# Fitting a minibinder to a SnoaL-like domain

How does a helical binder satisfy a surface that mixes oily and polar groups? This site on a SnoaL-like domain-containing protein from Actinomycetes sets aromatic and aliphatic side chains, which favor burial, beside amides and carboxylates, which need partners once they lose their water.

Target sequence: MSDEITLPEIQEFIAGFWYHYDEGHFDEVGARIGEEMHYLSRSQSGNCPFEHLLAAELHDGAETLAWLIEHRNENPYPCRHHATNVFRLSVDGDSVHVRFYLYVNQITNHVPFGVSSGVVDVGIRRAGDGLVFTSMTVTLDADDSIPFAQHAAEAASASTQPA

Starting 90-residue minibinder: MINIEDLEKSIEKAKKIVDIAIKLNESGLVSLEVVQKLNKYISIMNIVKKRLERLIKKGDDDSEEAKKLLEIYELAKKAFFEIIEKVEKN

Co-folded model of the target and the binder:
């Protein structure tokens, strides 16, 4: 079938993707996206106050690339996407499924700060001499994310308990 | 009708406030966390404004998408000034 896709290959592929996205190298971004691509971006609950800014679902590679280009160009600030804690979840035919943490920092008004964090699940397969994404699900943290929301709800219930 | 000039005016006012907050942070009077939260909400306001500009260019300024974006802009603006109110109470 295919040679095993190794963790070092996966790490380099993912790091390159976010680097090229952040720098606006969209030909390089597009080269990493399969023609068959399912892209999903959401908060964990799907219902945070800013959900409409971050939510997307796209069903092919061309549509996904177009959205990513538009999304990056709408942000006028320098930003950096950091992928960490990368590990393989499973193999499904020609694809490997991988999870990693995402942290994004940005410079606004000359001040660097963290804008978001989350968990990303991707499907990756070999294509020619390289790799392509076949799926990407970006689940961004918000105040209502599990398990944080569970801890916050438990604390609020204890503090608002009527006499 | 969406008034981009009003959105820009609010962003420019907010930017001047952040400039002051940065100077106060350098003097130890305002925390870095406060400056970072203010920057978060300005960046949201500005990103939303750019999306609204795109929708206006396409003639979609009366769409449901435009209405939702304006609500998000106002939410971010409200959150920005609530932080300022808290800081001023000290």
């Amino acid at each position: 079938m295919s040679d095993e896709i190794t963790l070092p290959e996966i790490q380099e592929f993912i790091a390159g993707f976010w680097y090229h996205y952040d720098e606006g190298h969209f030909d390089e971004v597009g080269a990493r996206i399969g023609e068959e691509m399912h892209y999903l971006s959401r908060s964990q609950s799907g219902n945070c106050p800013f959900e409409h800014l971050l939510a997307a679902e796209l069903h092919d590679g061309a549509e996904t690339l177009a959205w990513l280009i538009e999304h990056r160009n709408e942000n006028p600030y320098p930003c950096r996407h950091h992928a960490t804690n990368v590990f393989r979840l499973s193999v499904d035919g020609d694809s490997v499924h991988v999870r990693f943490y995402l942290y994004v920092n940005q410079i606004t008004n000359h001040v660097p700060f963290g804008v978001s964090s989350g968990v990303v699940d991707v499907g990756i397969r070999r294509a020619g001499d390289g790799l392509v994404f076949t799926s990407m699900t970006v689940t961004l943290d918000a105040d209502d994310s599990i398990p944080f929301a569970q801890h916050a709800a438990e604390a609020a219930s204890a503090s608002t308990q009527p006499a | 009708m969406i008034n981009i000039e009003d959105l820009e005016k609010s962003i420019e006012k907010a930017k001047k406030i952040v400039d002051i907050a940065i100077k106060l942070n350098e003097s130890g009077l305002v925390s870095l966390e406060v400056v970072q939260k203010l920057n978060k909400y300005i960046s949201i306001m500005n990103i939303v404004k750019k999306r609204l500009e795109r929708l206006i260019k396409k003639g979609d300024d009366d769409s449901e998408e435009a209405k939702k974006l304006l609500e998000i802009y106002e939410l971010a603006k409200k959150a920005f000034f609530e932080i300022i109110e808290k800081v001023e109470k000290n």

All structures and outcomes here come from computation, not experiment. Each design makes one swap in the running best, and only improvements are carried forward.

## V35I

Problem: If we introduce V35I in helix 2, should we expect the binder to improve?

Solution: No, expect no meaningful change. Valine and isoleucine both rest against target Val111, and the extra carbon finds no new partner.

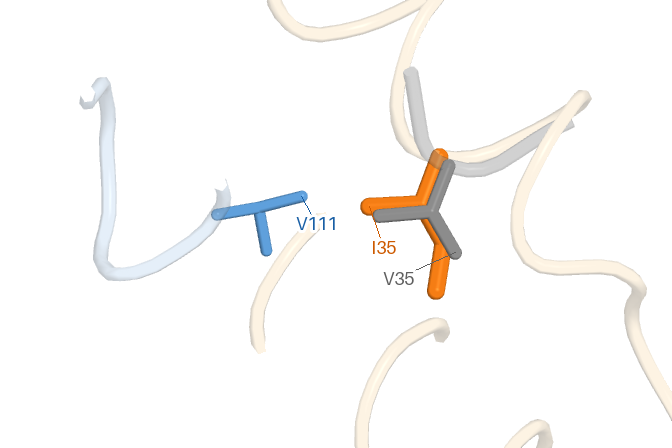
V35I beside target Val111, with the old side chain gray, the new one orange and the target blue. Throughout, dashed lines are the polar contacts of just the one model drawn; some don't hold up in repeat predictions, and the text doesn't count them.

## L75W

Problem: Would you expect L75W in helix 3 to loosen the binder's hold?

Solution: No, the predicted hold tightens, and this design becomes the running best. Like leucine, tryptophan lies against target Pro49 and Phe50. Its broad ring plausibly covers them better, even though binder Tyr41 loses contact with that phenylalanine.

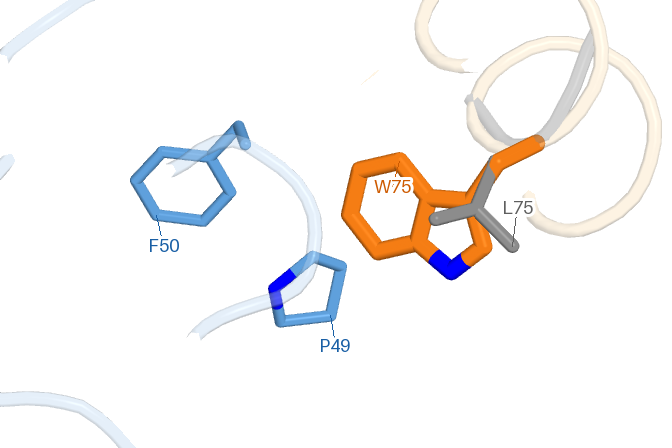
L75W with target Pro49 and Phe50.

## V48W

Problem: Say whether V48W in helix 2 hurts or helps predicted binding.

Solution: It hurts badly. Valine nestles against target Leu53, whereas tryptophan cannot be placed reliably. The ring is probably too large, though its contacts are unknown.

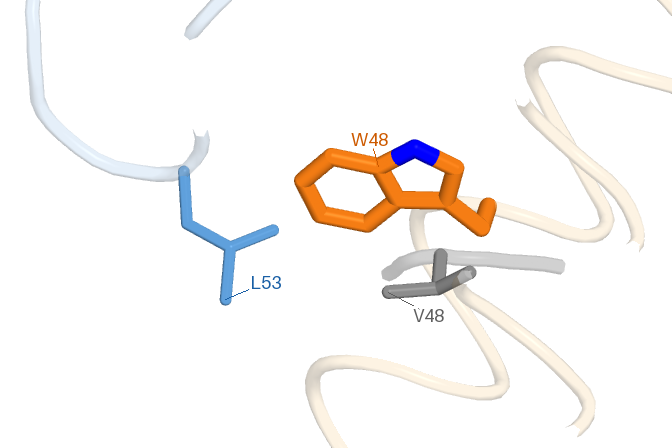
V48W with target Leu53.

## K15E

Problem: Where does the K15E design land relative to the running best?

Solution: Above it in the predictions, so the swap stays. Both lysine and glutamate only graze target Asn109 from helix 1, and binder Arg54 stops packing against target Glu74. These contacts do not explain the gain; the charge reversal may act at longer range.

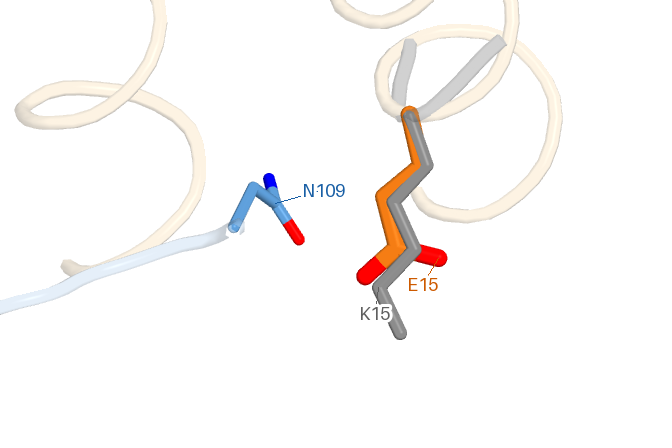
K15E with target Asn109.

## D60E

Problem: If we introduce D60E, should we expect an improvement?

Solution: No, expect much the same. Neither acid makes lasting contact with the target from this loop. Binder Arg51 gains a hydrogen bond to the backbone of target His52, without evident benefit.

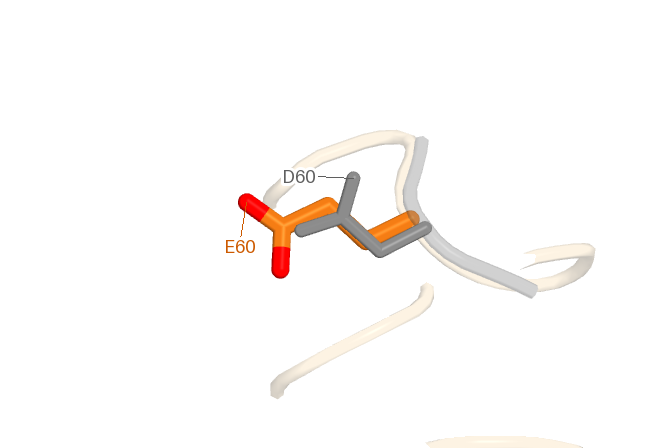
D60E, with no target residue near enough to draw.

## S43Y

Problem: Would you expect S43Y in helix 2 to weaken the binder's grip?

Solution: Yes, the predicted grip weakens sharply. Serine sits against target Tyr77, while tyrosine also reaches target Gln106, Phe113 and Val115, and binder Ile44 and Arg54 gain contacts too. More contact need not mean a better fit: the ring may crowd a tight space.

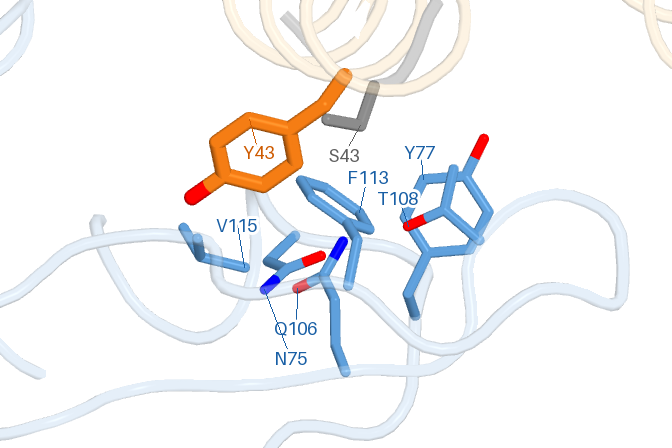
S43Y among target Tyr77, Gln106, Phe113 and Val115.

## E15D

Problem: Say whether E15D in helix 1 hurts or helps modelled binding.

Solution: Neither, so glutamate stays. Aspartate hydrogen-bonds to target Asn109, which glutamate only brushes, and binder Val18 and Arg51 add contacts. The new bond may simply replace one made with water.

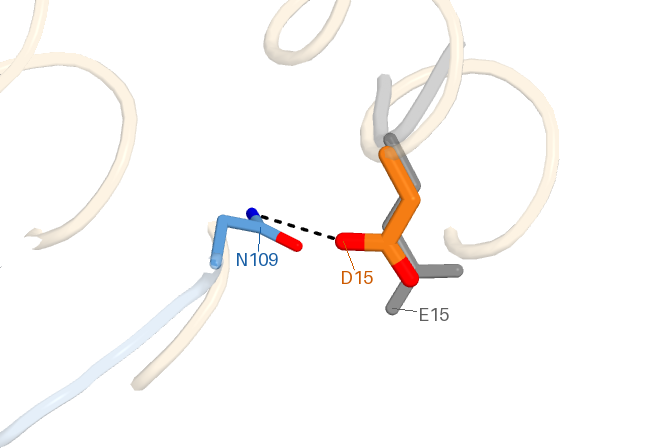
E15D with target Asn109.

## R51Q

Problem: Where does R51Q, in helix 2, land against the running best?

Solution: On par, as computed. Arginine touches target Leu53, hydrogen-bonds to its backbone and forms a salt bridge with target Glu74; glutamine keeps only packing against Glu74. Gains elsewhere, including a hydrogen bond from binder Ser43 to target Gln106, may compensate.

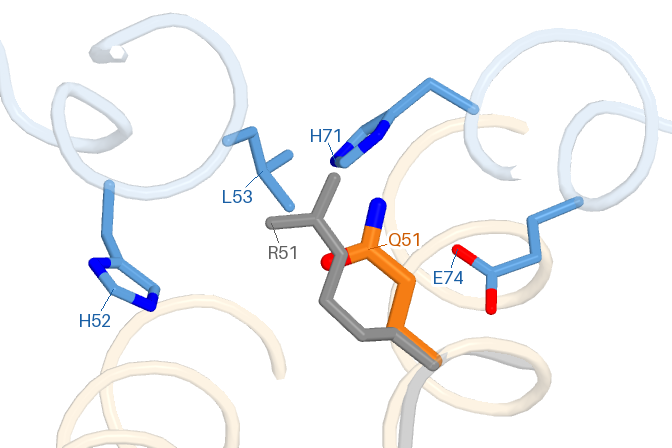
R51Q with target His52, Leu53, His71 and Glu74.

## S43N

Problem: Should we expect a better binder from S43N?

Solution: No, expect a decline. Serine's packing against target Tyr77 gives way to glancing contacts with target Asn75, Tyr77, Gln106 and Val115, and binder Ile47 parts from target Asn75. Polarity apparently cannot make up for added size.

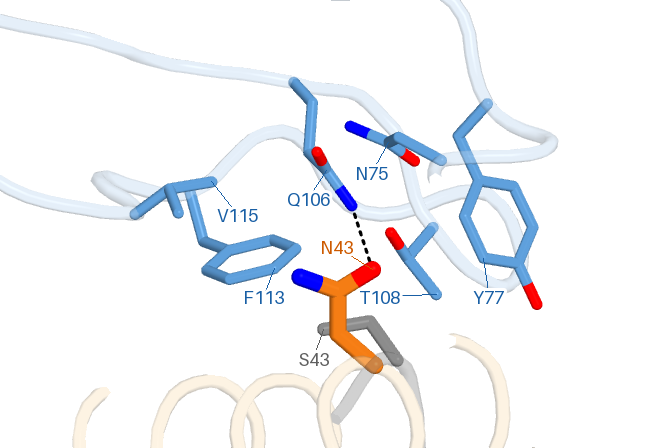
S43N among target Asn75, Tyr77, Gln106 and Val115.

## N46F

Problem: Would you expect N46F in helix 2 to loosen the hold?

Solution: Yes, the modelled hold loosens. Asparagine both touches and hydrogen-bonds to target Tyr77. Phenylalanine cannot make that bond and leans on target Pro76 instead, seemingly a poor trade.

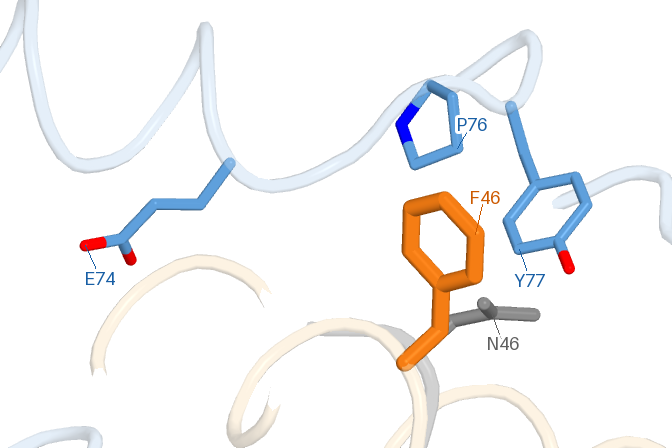
N46F with target Glu74, Pro76 and Tyr77.

## Q36N

Problem: Say whether Q36N in helix 2 hurts or helps predicted binding.

Solution: It helps, giving a new running best. Both amides lie against target Phe113, but binder Val18 now meets target Asn109, and binder Ile44 meets target Phe50. The shorter side chain may let the helices settle more snugly.

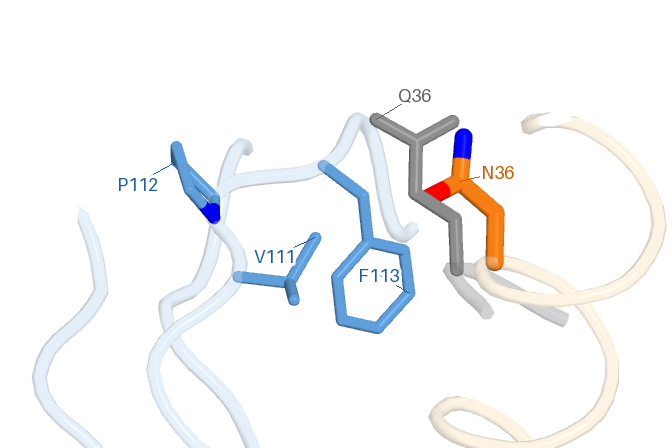
Q36N with target Val111, Pro112 and Phe113.

## V18R

Problem: Where does V18R, in helix 1, fall relative to the running best?

Solution: Far below it, by prediction. Valine presses against target Asn109, whereas arginine merely skims target Thr108. Binder Asn39 loses its packing and hydrogen bond with that threonine, and binder Val35 leaves target Val111. The long, charged side chain seems to unsettle its neighbors.

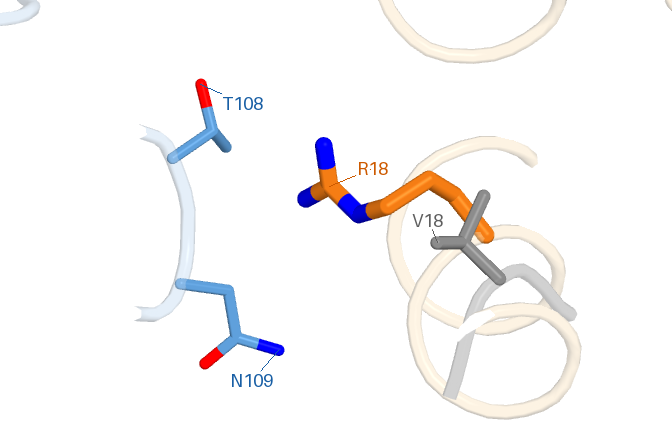
V18R with target Thr108 and Asn109.

## I47M

Problem: If we introduce I47M in helix 2, should the binder improve?

Solution: No, expect no real change. Isoleucine contacts target Glu74 and Asn75, while flexible methionine contacts target Leu53 and Asn75. One patch of packing appears to substitute for another.

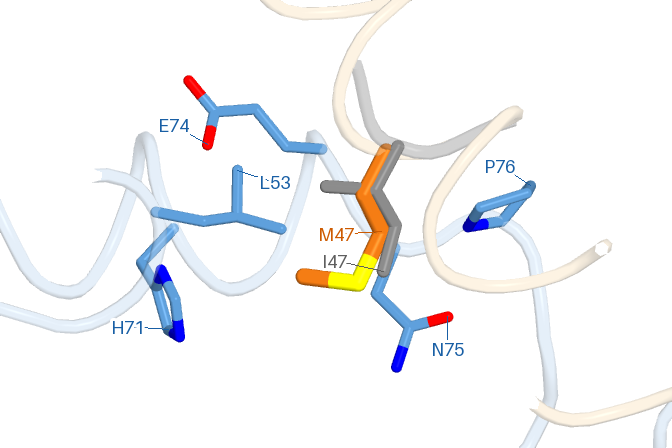
I47M with target Leu53, Glu74 and Asn75.

## S43I

Problem: Would you expect S43I to loosen the binder's hold?

Solution: Yes, the predicted loss is large. Isoleucine keeps serine's contact with target Tyr77 and adds target Gln106, but binder Lys40, Asn46 and Ile47 each lose a packing partner. Branching close to the backbone may wedge the surfaces apart.

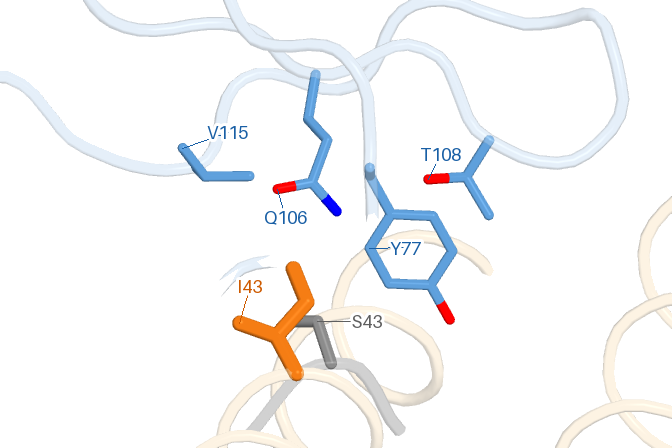
S43I with target Tyr77, Gln106, Thr108 and Val115.

## N39T

Problem: Does N39T in helix 2 hurt or help computed binding?

Solution: It hurts greatly. Threonine still touches target Thr108 and Phe113 but lacks asparagine's hydrogen bonds to target Asn109 and the Thr108 backbone. Binder Val35, Lys40 and Asn46 also lose contacts, suggesting that the amide anchors this stretch of helix.

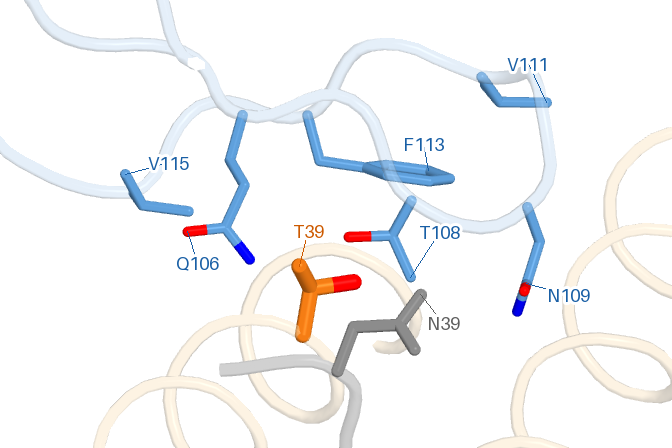
N39T with target Thr108, Asn109 and Phe113.

## S43L

Problem: Where does the S43L design land relative to the running best?

Solution: Below it, as modelled. Leucine meets target Asn75 in place of Tyr77, and binder Asn39 loses its hydrogen bonds to target Thr108 and Asn109. Again, extra bulk here appears to disturb nearby contacts.

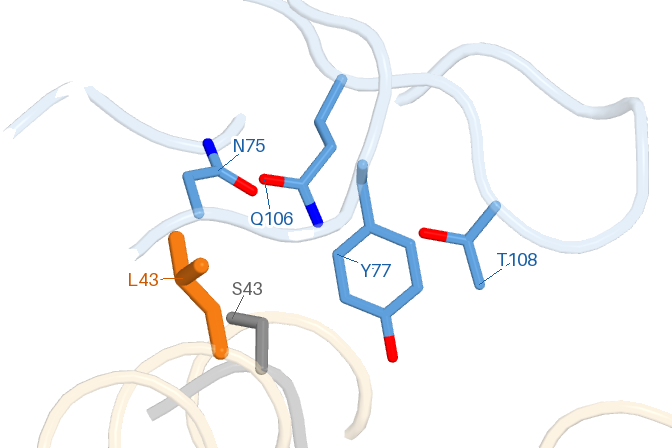
S43L with target Asn75, Tyr77, Gln106 and Thr108.

## I42V

Problem: Should we expect I42V in helix 2 to improve the binder?

Solution: No, expect it to do worse. Both residues only graze target Tyr77 and Asn109, with valine also brushing target Thr108. Binder Lys40 and Ile47 lose contact with target Phe113 and Glu74 respectively, so isoleucine may support the interface indirectly.

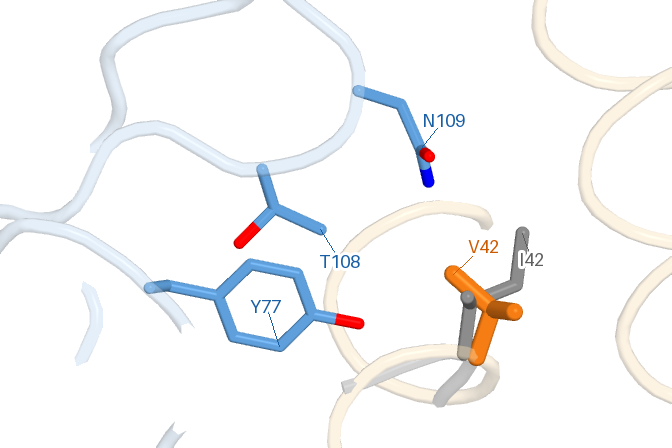
I42V with target Tyr77, Thr108 and Asn109.

## I47A

Problem: Would you expect I47A to slacken the binder's grip?

Solution: Yes, the computed grip slackens. Isoleucine rests on target Glu74 and Asn75, whereas alanine scarcely reaches the glutamate. Since methionine is tolerated, this position probably needs nonpolar bulk more than one exact shape.

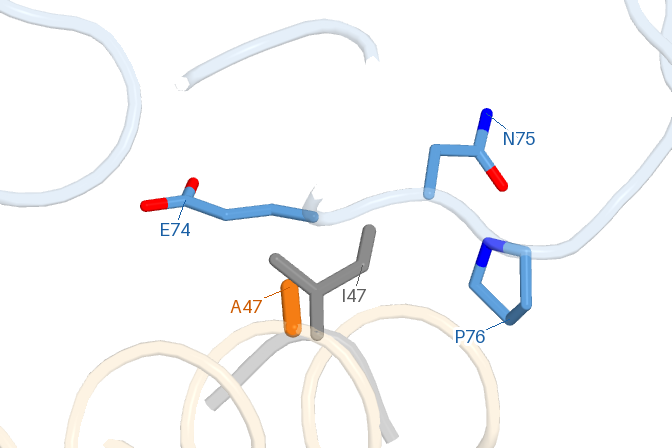
I47A with target Glu74, Asn75 and Pro76.

## K15E, Q36N and L75W together

The best design overall carries these three swaps. It is predicted to be far better than the start, and its interface is modelled with confidence.

Final sequence: MINIEDLEKSIEKAEKIVDIAIKLNESGLVSLEVVNKLNKYISIMNIVKKRLERLIKKGDDDSEEAKKLLEIYEWAKKAFFEIIEKVEKN

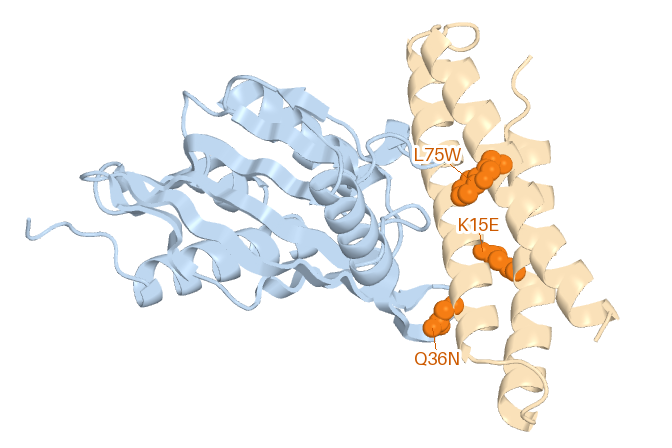
The final complex, with the target pale blue, the binder pale orange and the K15E, Q36N and L75W side chains as orange spheres.

## What this target wants

The predictions favor an interface carried by binder helix 2, flanked by helices 1 and 3. Over target Pro49 and Phe50, they prefer the broad ring of binder Trp75. Beside target Leu53 they favor compact Val48 over tryptophan, and at binder position 47, isoleucine or methionine over alanine.

Among the binder's polar residues, they favor Asn39 bonding to target Thr108 and Asn109, Asn46 bonding to target Tyr77, and the short Asn36 against target Phe113. Either acid suits binder position 15, while the salt bridge from binder Arg51 appears dispensable.

Above all, the predictions favor keeping binder Ser43 small, since every larger replacement tried fares worse. They also argue against arginine at binder position 18 and against trimming binder Ile42. Added bulk appears to pay only where there is room for it and nearby hydrogen bonds survive.